Scientist: The starting design is a 69-residue minibinder against a polymerase/histidinol phosphatase N-terminal domain-containing protein from Chloroflexota.

Target: MANTVDLHTHSTASDGIYAPAELLRQAHAVGLTTLALTDHDTSDGLDEAIEAGKALGIDVIPGIELNTDVDGNEIHMLGYFIEYKRPAFQAILKRLRDSRVHRGQRMVEKLNEAGIHITWEQVRAIAQGSVGRPHVARALMDAGYVRSIPEAFEKYIGNGCVGYVPVIGSLQKMRCV

Starting binder: MLLAAEVPLGGGERIWIKFFEDDDGRVTSAPPVRERDPNFADDYDEPLTEERAEELARRAFAIVRELLR

In silico complex, binder last:
């Protein structure tokens, strides 16, 4: 029997392939009755998704996905029933989105310091929205340093590599013991 | 608001750990739920044991809980 609930979805507000309303139409077509929209560091898709859910009889849970770095491991934290219209919450999300941009710029900077020459402009041109490690990996491919995305992570930007930058660096030290 | 960690184990498998906080600030978690998502095939993280994933998830929860306070 098919599951009628999906609590981890993405739209084009971050790295999904469907606009929020189209995501809800896809959910309807496969029989979901409940969906949480959990885009990375943004709530931009939620109003559209909630309106589409009302039209389709799907309960849309306002959600978010926040990435953390714990001992060099990326851990995905999902939040549900978020109060996304509050200015304080939006300020936190803006800081996180700005941190992702800063992280990408720092990765490029660290690679260049190690003699691997790519530019932030090359990475940004590949990314249509939020910059992530796959876009840095693609830039390394385009520049001829690696032959594949997995090789980029293995040699240059994975955990322990010269180009690695923690996702939420300032918070990773809060309570390790 | 409810928080959950979704931790990839490798090979398209992941665990879910839901966290609950009462009015006194006491935090508990439900037993982890393991599931497979074939659309998760481009995860580049190293594989984790379930025990290690739980440890990292609890620490990640503490970070995010403080961030959202």
């Amino acid at each position: 029997m098919a599951n009628t609930v999906d609590l981890h979805t993405h739209s084009t507000a971050s790295d999904g392939i469907y606009a929020p309303a189209e995501l809800l139409r896809q959910a309807h077509a496969v029989g979901l009755t409940t969906l949480a929209l959990t885009d990375h560091d943004t709530s931009d898709g939620l109003d559209e998704a909630i309106e589409a859910g009302k039209a389709l009889g799907i309960d849309v849970i306002p959600g978010i996905e926040l990435n953390t770095d714990v001992d060099g491991n990326e851990i995905h934290m999902l939040g549900y029933f978020i109060e996304y219209k509050r200015p304080a919450f939006q300020a936190i999300l803006k800081r996180l989105r700005d941190s992702r941009v800063h992280r990408g710029q720092r990765m490029v900077e660290k690679l260049n310091e190690a003699g691997i020459h790519i530019t932030w402009e090359q990475v940004r041109a590949i990314a249509q929205g939020s910059v992530g490690r796959p876009h840095v990996a693609r830039a390394l491919m385009d520049a001829g340093y690696v032959r594949s995305i997995p090789e980029a992570f293995e040699k240059y930007i994975g955990n322990g590599c010269v180009g690695y930058v923690p996702v939420i660096g300032s918070l990773q030290k809060m309570r390790c013991v | 608001m409810l928080l959950a960690a979704e931790v990839p184990l490798g090979g398209g498998e992941r665990i879910w750990i839901k966290f609950f906080e009462d009015d006194d600030g006491r935090v508990t978690s439900a037993p982890p739920v393991r599931e497979r998502d074939p659309n998760f095939a481009d995860d580049y993280d190293e594989p984790l044991t379930e025990e290690r994933a739980e440890e990292l998830a609890r620490r990640a929860f503490a970070i995010v809980r403080e961030l959202l306070r």

How does it sit?

Colleague: Every structure and outcome here is computed, and none comes from an assay. The binder's first strand pairs with a target strand, its L2, A4 and E6 making backbone hydrogen bonds to target Y80, L78 and H76. Its helix lies across target V70, I75 and M77 and ends against F89 and I92. Each variant is compared with the incumbent, the best design so far.

Scientist: Is the R14K and R59T variant worth synthesizing for tighter binding?

Colleague: Probably not; predicted binding looks unchanged. On the second strand, K14 only brushes target H8, as arginine does. In the helix, T59 keeps the contact with target V70 but gives up a salt bridge to D71, which suggests that bridge is dispensable.

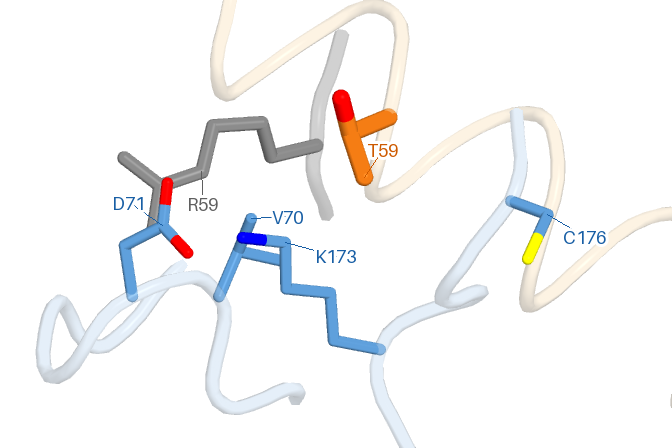
R59T beside target V70 and D71, with the old side chain gray, the new one orange and target residues blue. Throughout, dashed lines are the polar contacts of just the one model drawn; the description keeps to bonds found in a majority of the models.

Scientist: Do E6F and Y44V make the binder stick better?

Colleague: No, predicted binding worsens. F6 keeps the strand pairing and lies against target H8 and H76, but cannot hydrogen-bond to H8 as glutamate does. In a loop, the smaller V44 lets go of target P150 and F153. Either swap could be responsible.

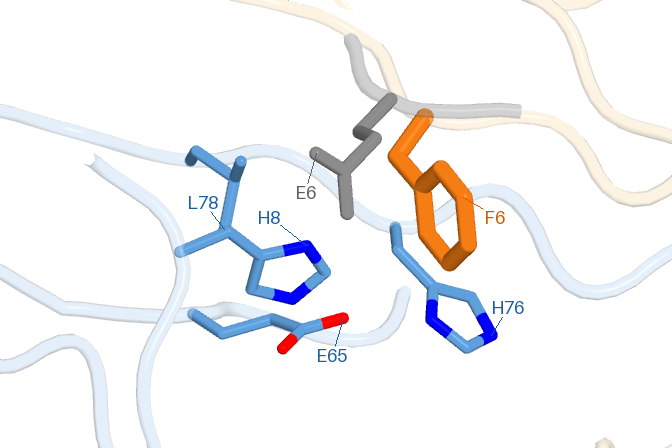
E6F with target H8, E65 and H76.

Scientist: Would L2F and E6D compromise the hold?

Colleague: Unlikely; the modelled hold stays about the same. F2 adds packing against target Y80, while the shorter D6 preserves the hydrogen bond to target H8. Both keep their backbone pairing. The starting design remains the incumbent.

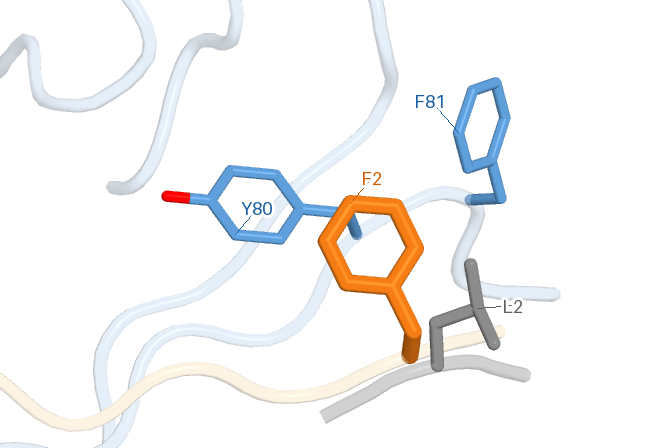
L2F with target Y80 and F81.

Scientist: How does S29E with Y44R stack up against the incumbent?

Colleague: Ahead in predicted binding, so both swaps carry forward. R44 trades tyrosine's packing on target P150 and F153 for a hydrogen bond to N73, a polar partner suited to arginine. Position 29, on the third strand, has no steady target contact either way. The new bond may explain the gain, though neither swap appears alone.

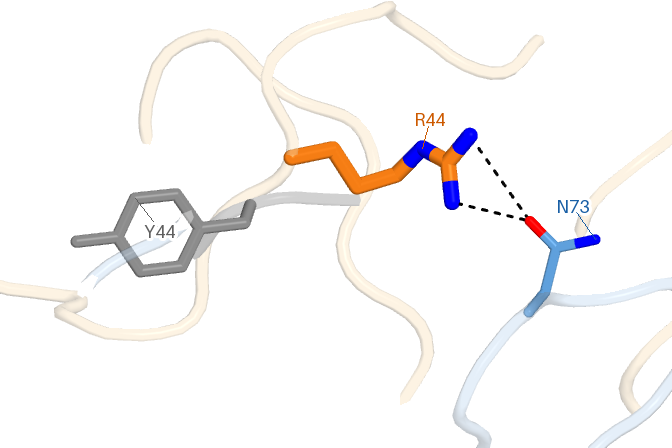
Y44R near target N73, with the old binder laid onto the new pose.

Scientist: Is A5S with A60F worth making?

Colleague: No, it is expected to bind far worse, and no reliable pose emerges. In the incumbent, strand residue A5 rests on target M77, and helix residue A60 on T68, I75 and M77. A phenyl ring may overcrowd that spot, or serine's hydroxyl may suit methionine poorly.

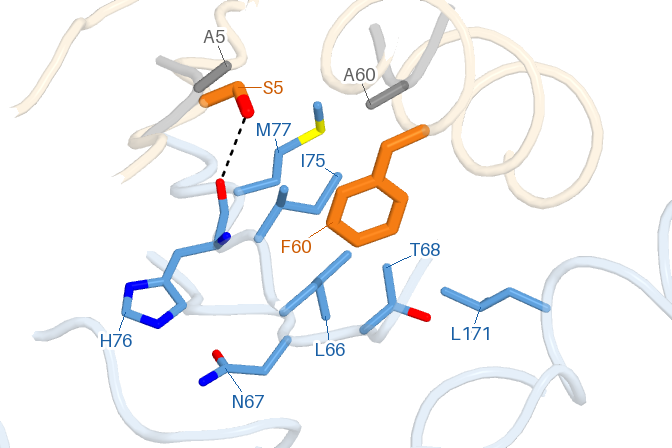
A60F and A5S around target T68, I75 and M77.

Scientist: Does binding improve with A60R and E66D?

Colleague: No, it is predicted to weaken. R60 reaches target V70 and the backbone of D69 but loses I75. Further along the helix, D66 gains a salt bridge to target R175. I suspect these polar additions cannot replace alanine's close fit.

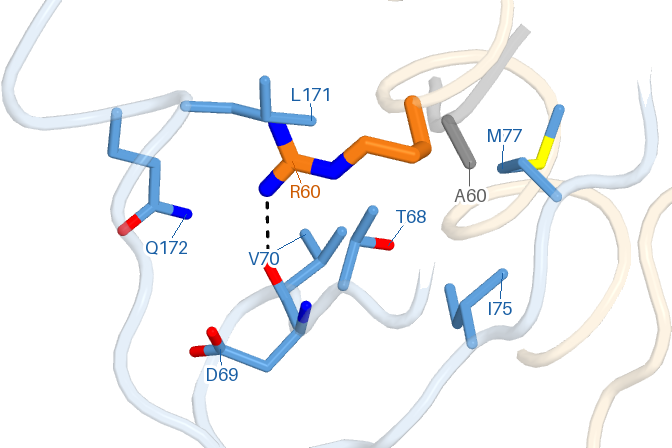
A60R among target D69, V70, I75 and M77.

Scientist: Would A4Y and R69E loosen the grip?

Colleague: Yes, according to the predictions. Y4 keeps its backbone bond to target L78 and adds packing on Y80. At the binder's tip, E69 makes a backbone hydrogen bond to target R86, which arginine only grazes. These added contacts don't explain the decline.

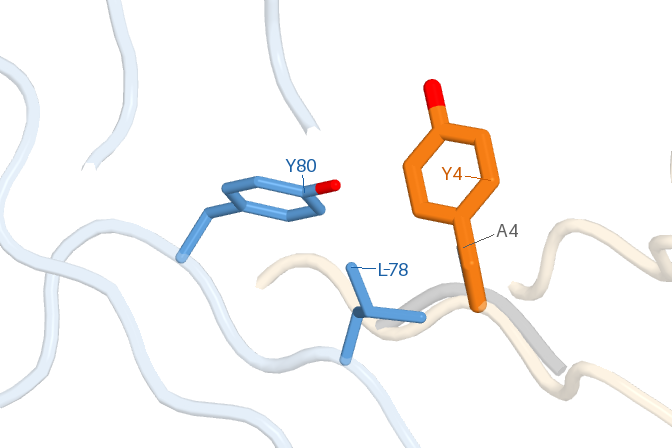
A4Y with target L78 and Y80.

Scientist: Where does D45Y with A62F stand?

Colleague: Behind the incumbent in predicted binding. Loop residue 45 exchanges a faint contact with target N159 for faint ones with F153 and E154. In the helix, F62 loses alanine's slight touch on target C176. Neither ring finds a firm partner, though the cause of the drop is unclear.

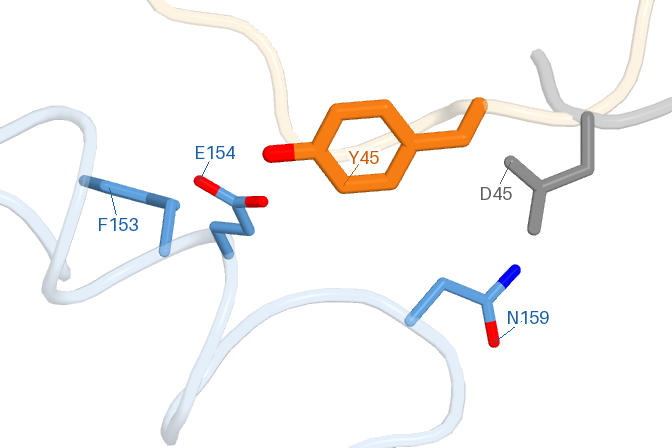
D45Y with target F153, E154 and N159.

Scientist: Would D45N with F61V repay synthesis?

Colleague: No, its computed binding is much worse. N45 also drifts from target N159 toward F153 and E154, and in the helix V61 loses phenylalanine's light contact with target M77. The pose shifts, taking binder L3 off target M77, V7 off I75 and A60 off T68. Perhaps the large ring helps seat the helix, but the accompanying swap clouds that inference.

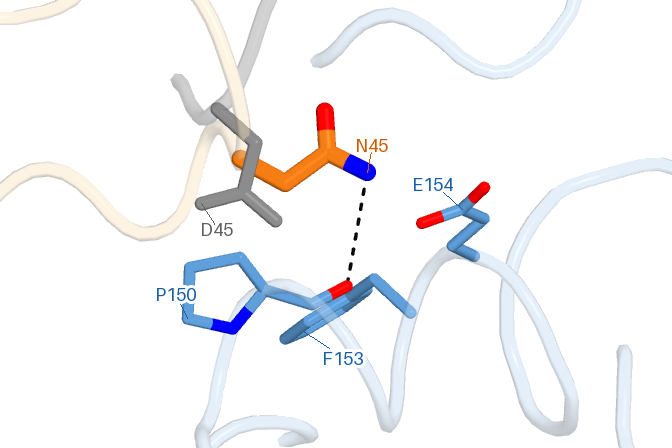
D45N near target F153 and E154, with the old binder laid onto the new pose.

Scientist: Do A4Y and F61Y help it stick?

Colleague: No, modelled binding gets worse. Y4 again lies against target Y80, and Y61 presses more firmly on M77, while binder L3 loses that methionine. Both variants containing A4Y fall behind, which casts suspicion on it without isolating it.

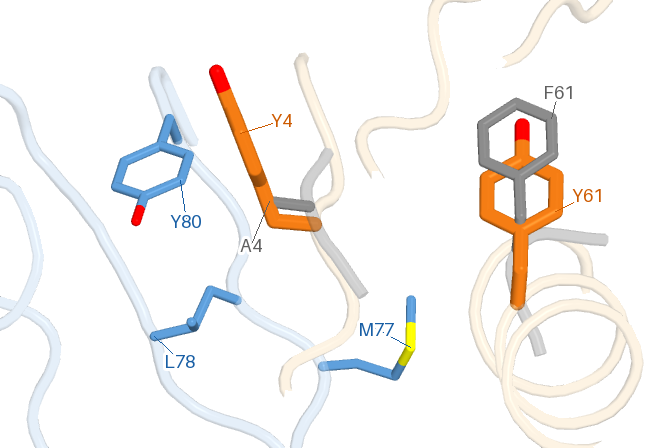
A4Y and F61Y with target M77, L78 and Y80.

Scientist: Would L3Y and L68I undermine the hold?

Colleague: Probably not; it is predicted to stay similar. On the first strand, Y3 replaces leucine's packing on target M77 with glancing contacts to M77, L78 and Y80. At the helix end, I68 meets target F89 as leucine does, so either aliphatic shape seems acceptable. The incumbent stays.

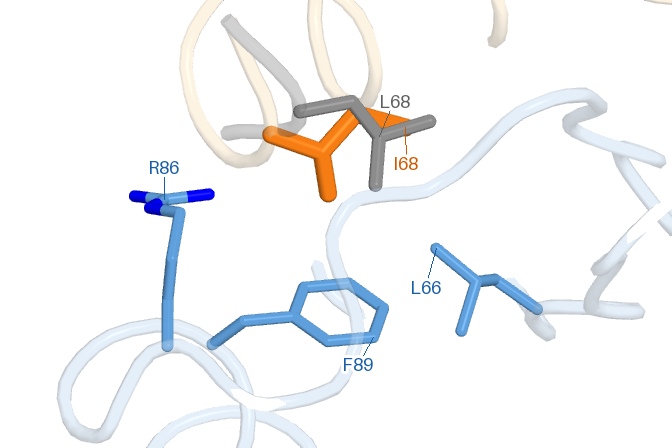
L68I with target L66, R86 and F89.

Scientist: How does L2V with V7W compare?

Colleague: Far behind in predicted binding. V2 keeps the pairing with target Y80 and adds F81. W7 spreads from target I75 onto E74, and binder R44 loses its hydrogen bond to target N73. The bulky indole may disturb that neighbouring contact, although L2V could contribute.

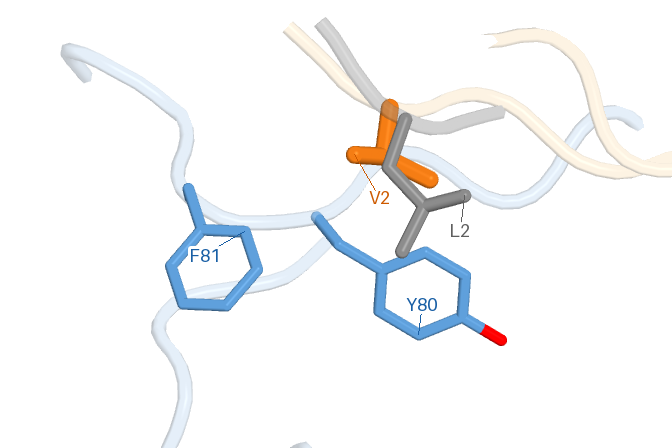
L2V with target Y80 and F81.

Scientist: Is R14V with R59E worth synthesizing?

Colleague: Likely yes; predicted binding improves, and this becomes the incumbent. Position 14 has no steady target contact before or after. E59 still lies on target V70, but replaces the salt bridge to D71 with a nearby like charge, which would normally be unfavorable. Binder F40 gains packing on target H76. Valine's preference for strands might help, but the contacts give no clear explanation.

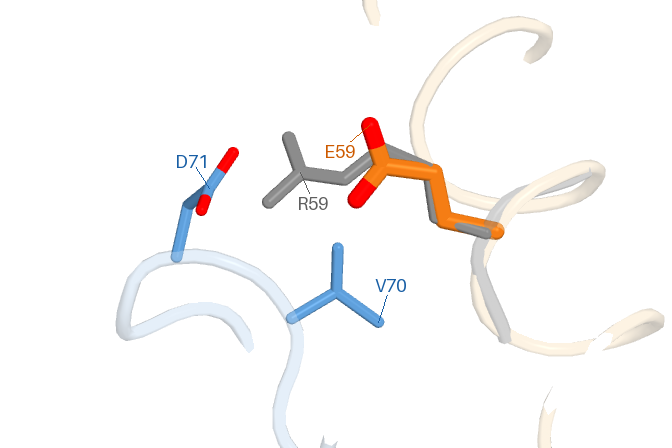
R59E with target V70 and D71.

Scientist: Do L2R and N39A strengthen binding?

Colleague: No, they are expected to weaken it. R2 keeps the backbone bond to target Y80, but its side chain moves from Y80 to F81, and binder L68 loses target I82. Loop position 39 makes no steady contact either way. A charge may suit this aromatic patch less well than leucine.

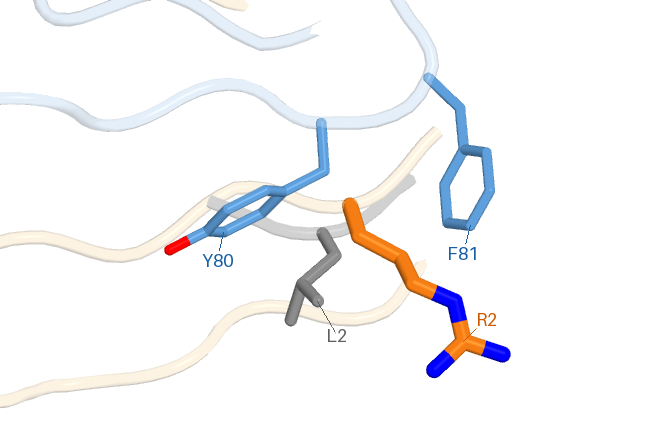
L2R with target Y80 and F81.

Scientist: Would F40R and A60Q compromise the hold?

Colleague: Yes, the modelled hold weakens. In the loop, R40 trades packing on target E74 and H76 for a hydrogen bond to H76. Q60 hydrogen-bonds to target T68 and reaches V70 but, like arginine there, loses I75. Every larger residue tried at 60 accompanies a decline, suggesting that space is tight.

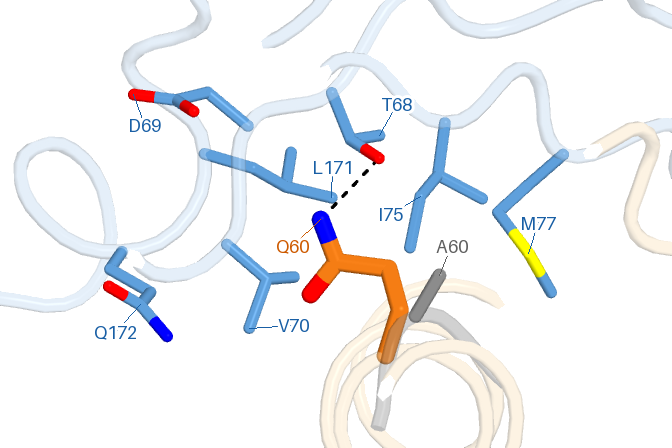
A60Q among target T68, V70, I75 and M77.

Scientist: How does E59K with L67R stack up?

Colleague: Behind, by prediction. K59 restores the salt bridge to target D71. Near the helix end, R67 abandons target R86, F89 and I92 for packing on L96 and hydrogen bonds to N67 and R95. Losing leucine's hydrophobic fit is a plausible cost, and the restored bridge doesn't rescue the variant.

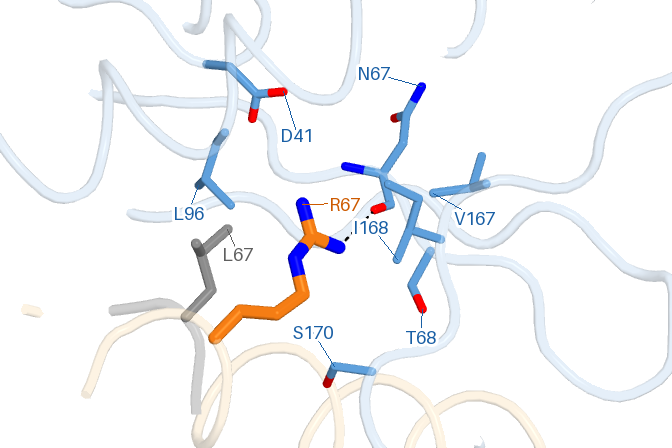
L67R near target N67 and L96, with the old binder laid onto the new pose.

Scientist: Is E6S with D45E worth making?

Colleague: No, it is predicted to bind worse. S6 escapes the like charge of target E65 and keeps the strand pairing, but loses glutamate's side-chain hydrogen bond to H76. E45 loses the bond that aspartate now makes to target N159. Side-chain reach may matter at either position.

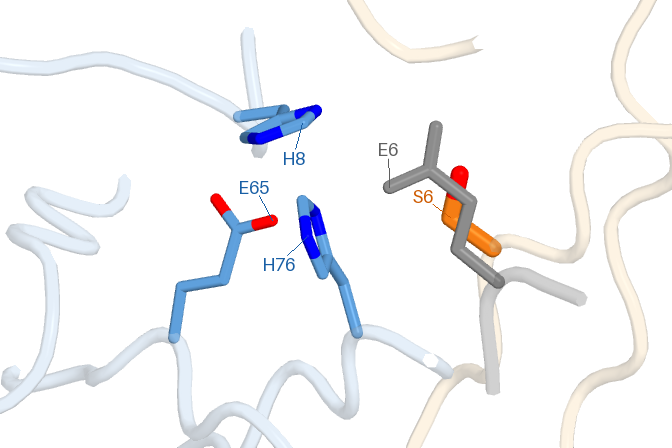
E6S with target H8, E65 and H76.

Scientist: Do D45Q and I63L make it stick better?

Colleague: No, computed binding stays roughly level, and neither swap is kept. Q45 merely skims target N159 and G160, so the hydrogen bond to N159 seems not to be essential. In the helix, L63 retains target L171 and Q172 but loses K173.

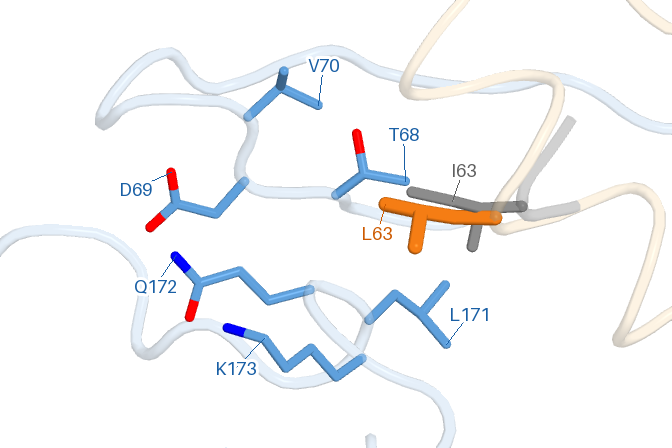
I63L with target L171, Q172 and K173.

Scientist: Which design comes out best overall?

Colleague: The one carrying R14V, S29E, Y44R and R59E. It is predicted to bind far better than the start, with a confidently modelled interface.

Final binder: MLLAAEVPLGGGEVIWIKFFEDDDGRVTEAPPVRERDPNFADDRDEPLTEERAEELAREAFAIVRELLR

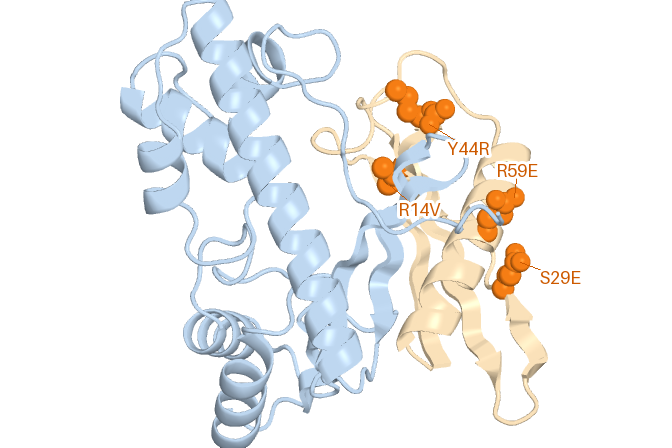
The final complex, with the target pale blue, the binder pale orange and side chains that differ from the start as orange spheres.

Scientist: So what does this target want from a binder?

Colleague: The predictions favor a strand whose positions 2, 4 and 6 pair with target Y80, L78 and H76, with a hydrophobic side chain at 2 and an acidic one at 6. Around target I75 and M77, they favor compact residues, binder A5, V7 and A60, with F61 alongside. The helix should offer aliphatic side chains: binder 56 for target V70 and I75, 63 for L171, 64 for L66 and M77, and 67 and 68 for the F89 patch.

At the edges, the best design sets binder F40 against target H76, R44 against N73 and R52 against D71, while position 59 appears to need no salt bridge. The predictions discourage bulk at 4, 7 and 60, a smaller residue at 61, and arginine at 2 or 67. Since the swaps all come in pairs, each preference is an inference, and added contacts alone are a poor guide to predicted binding.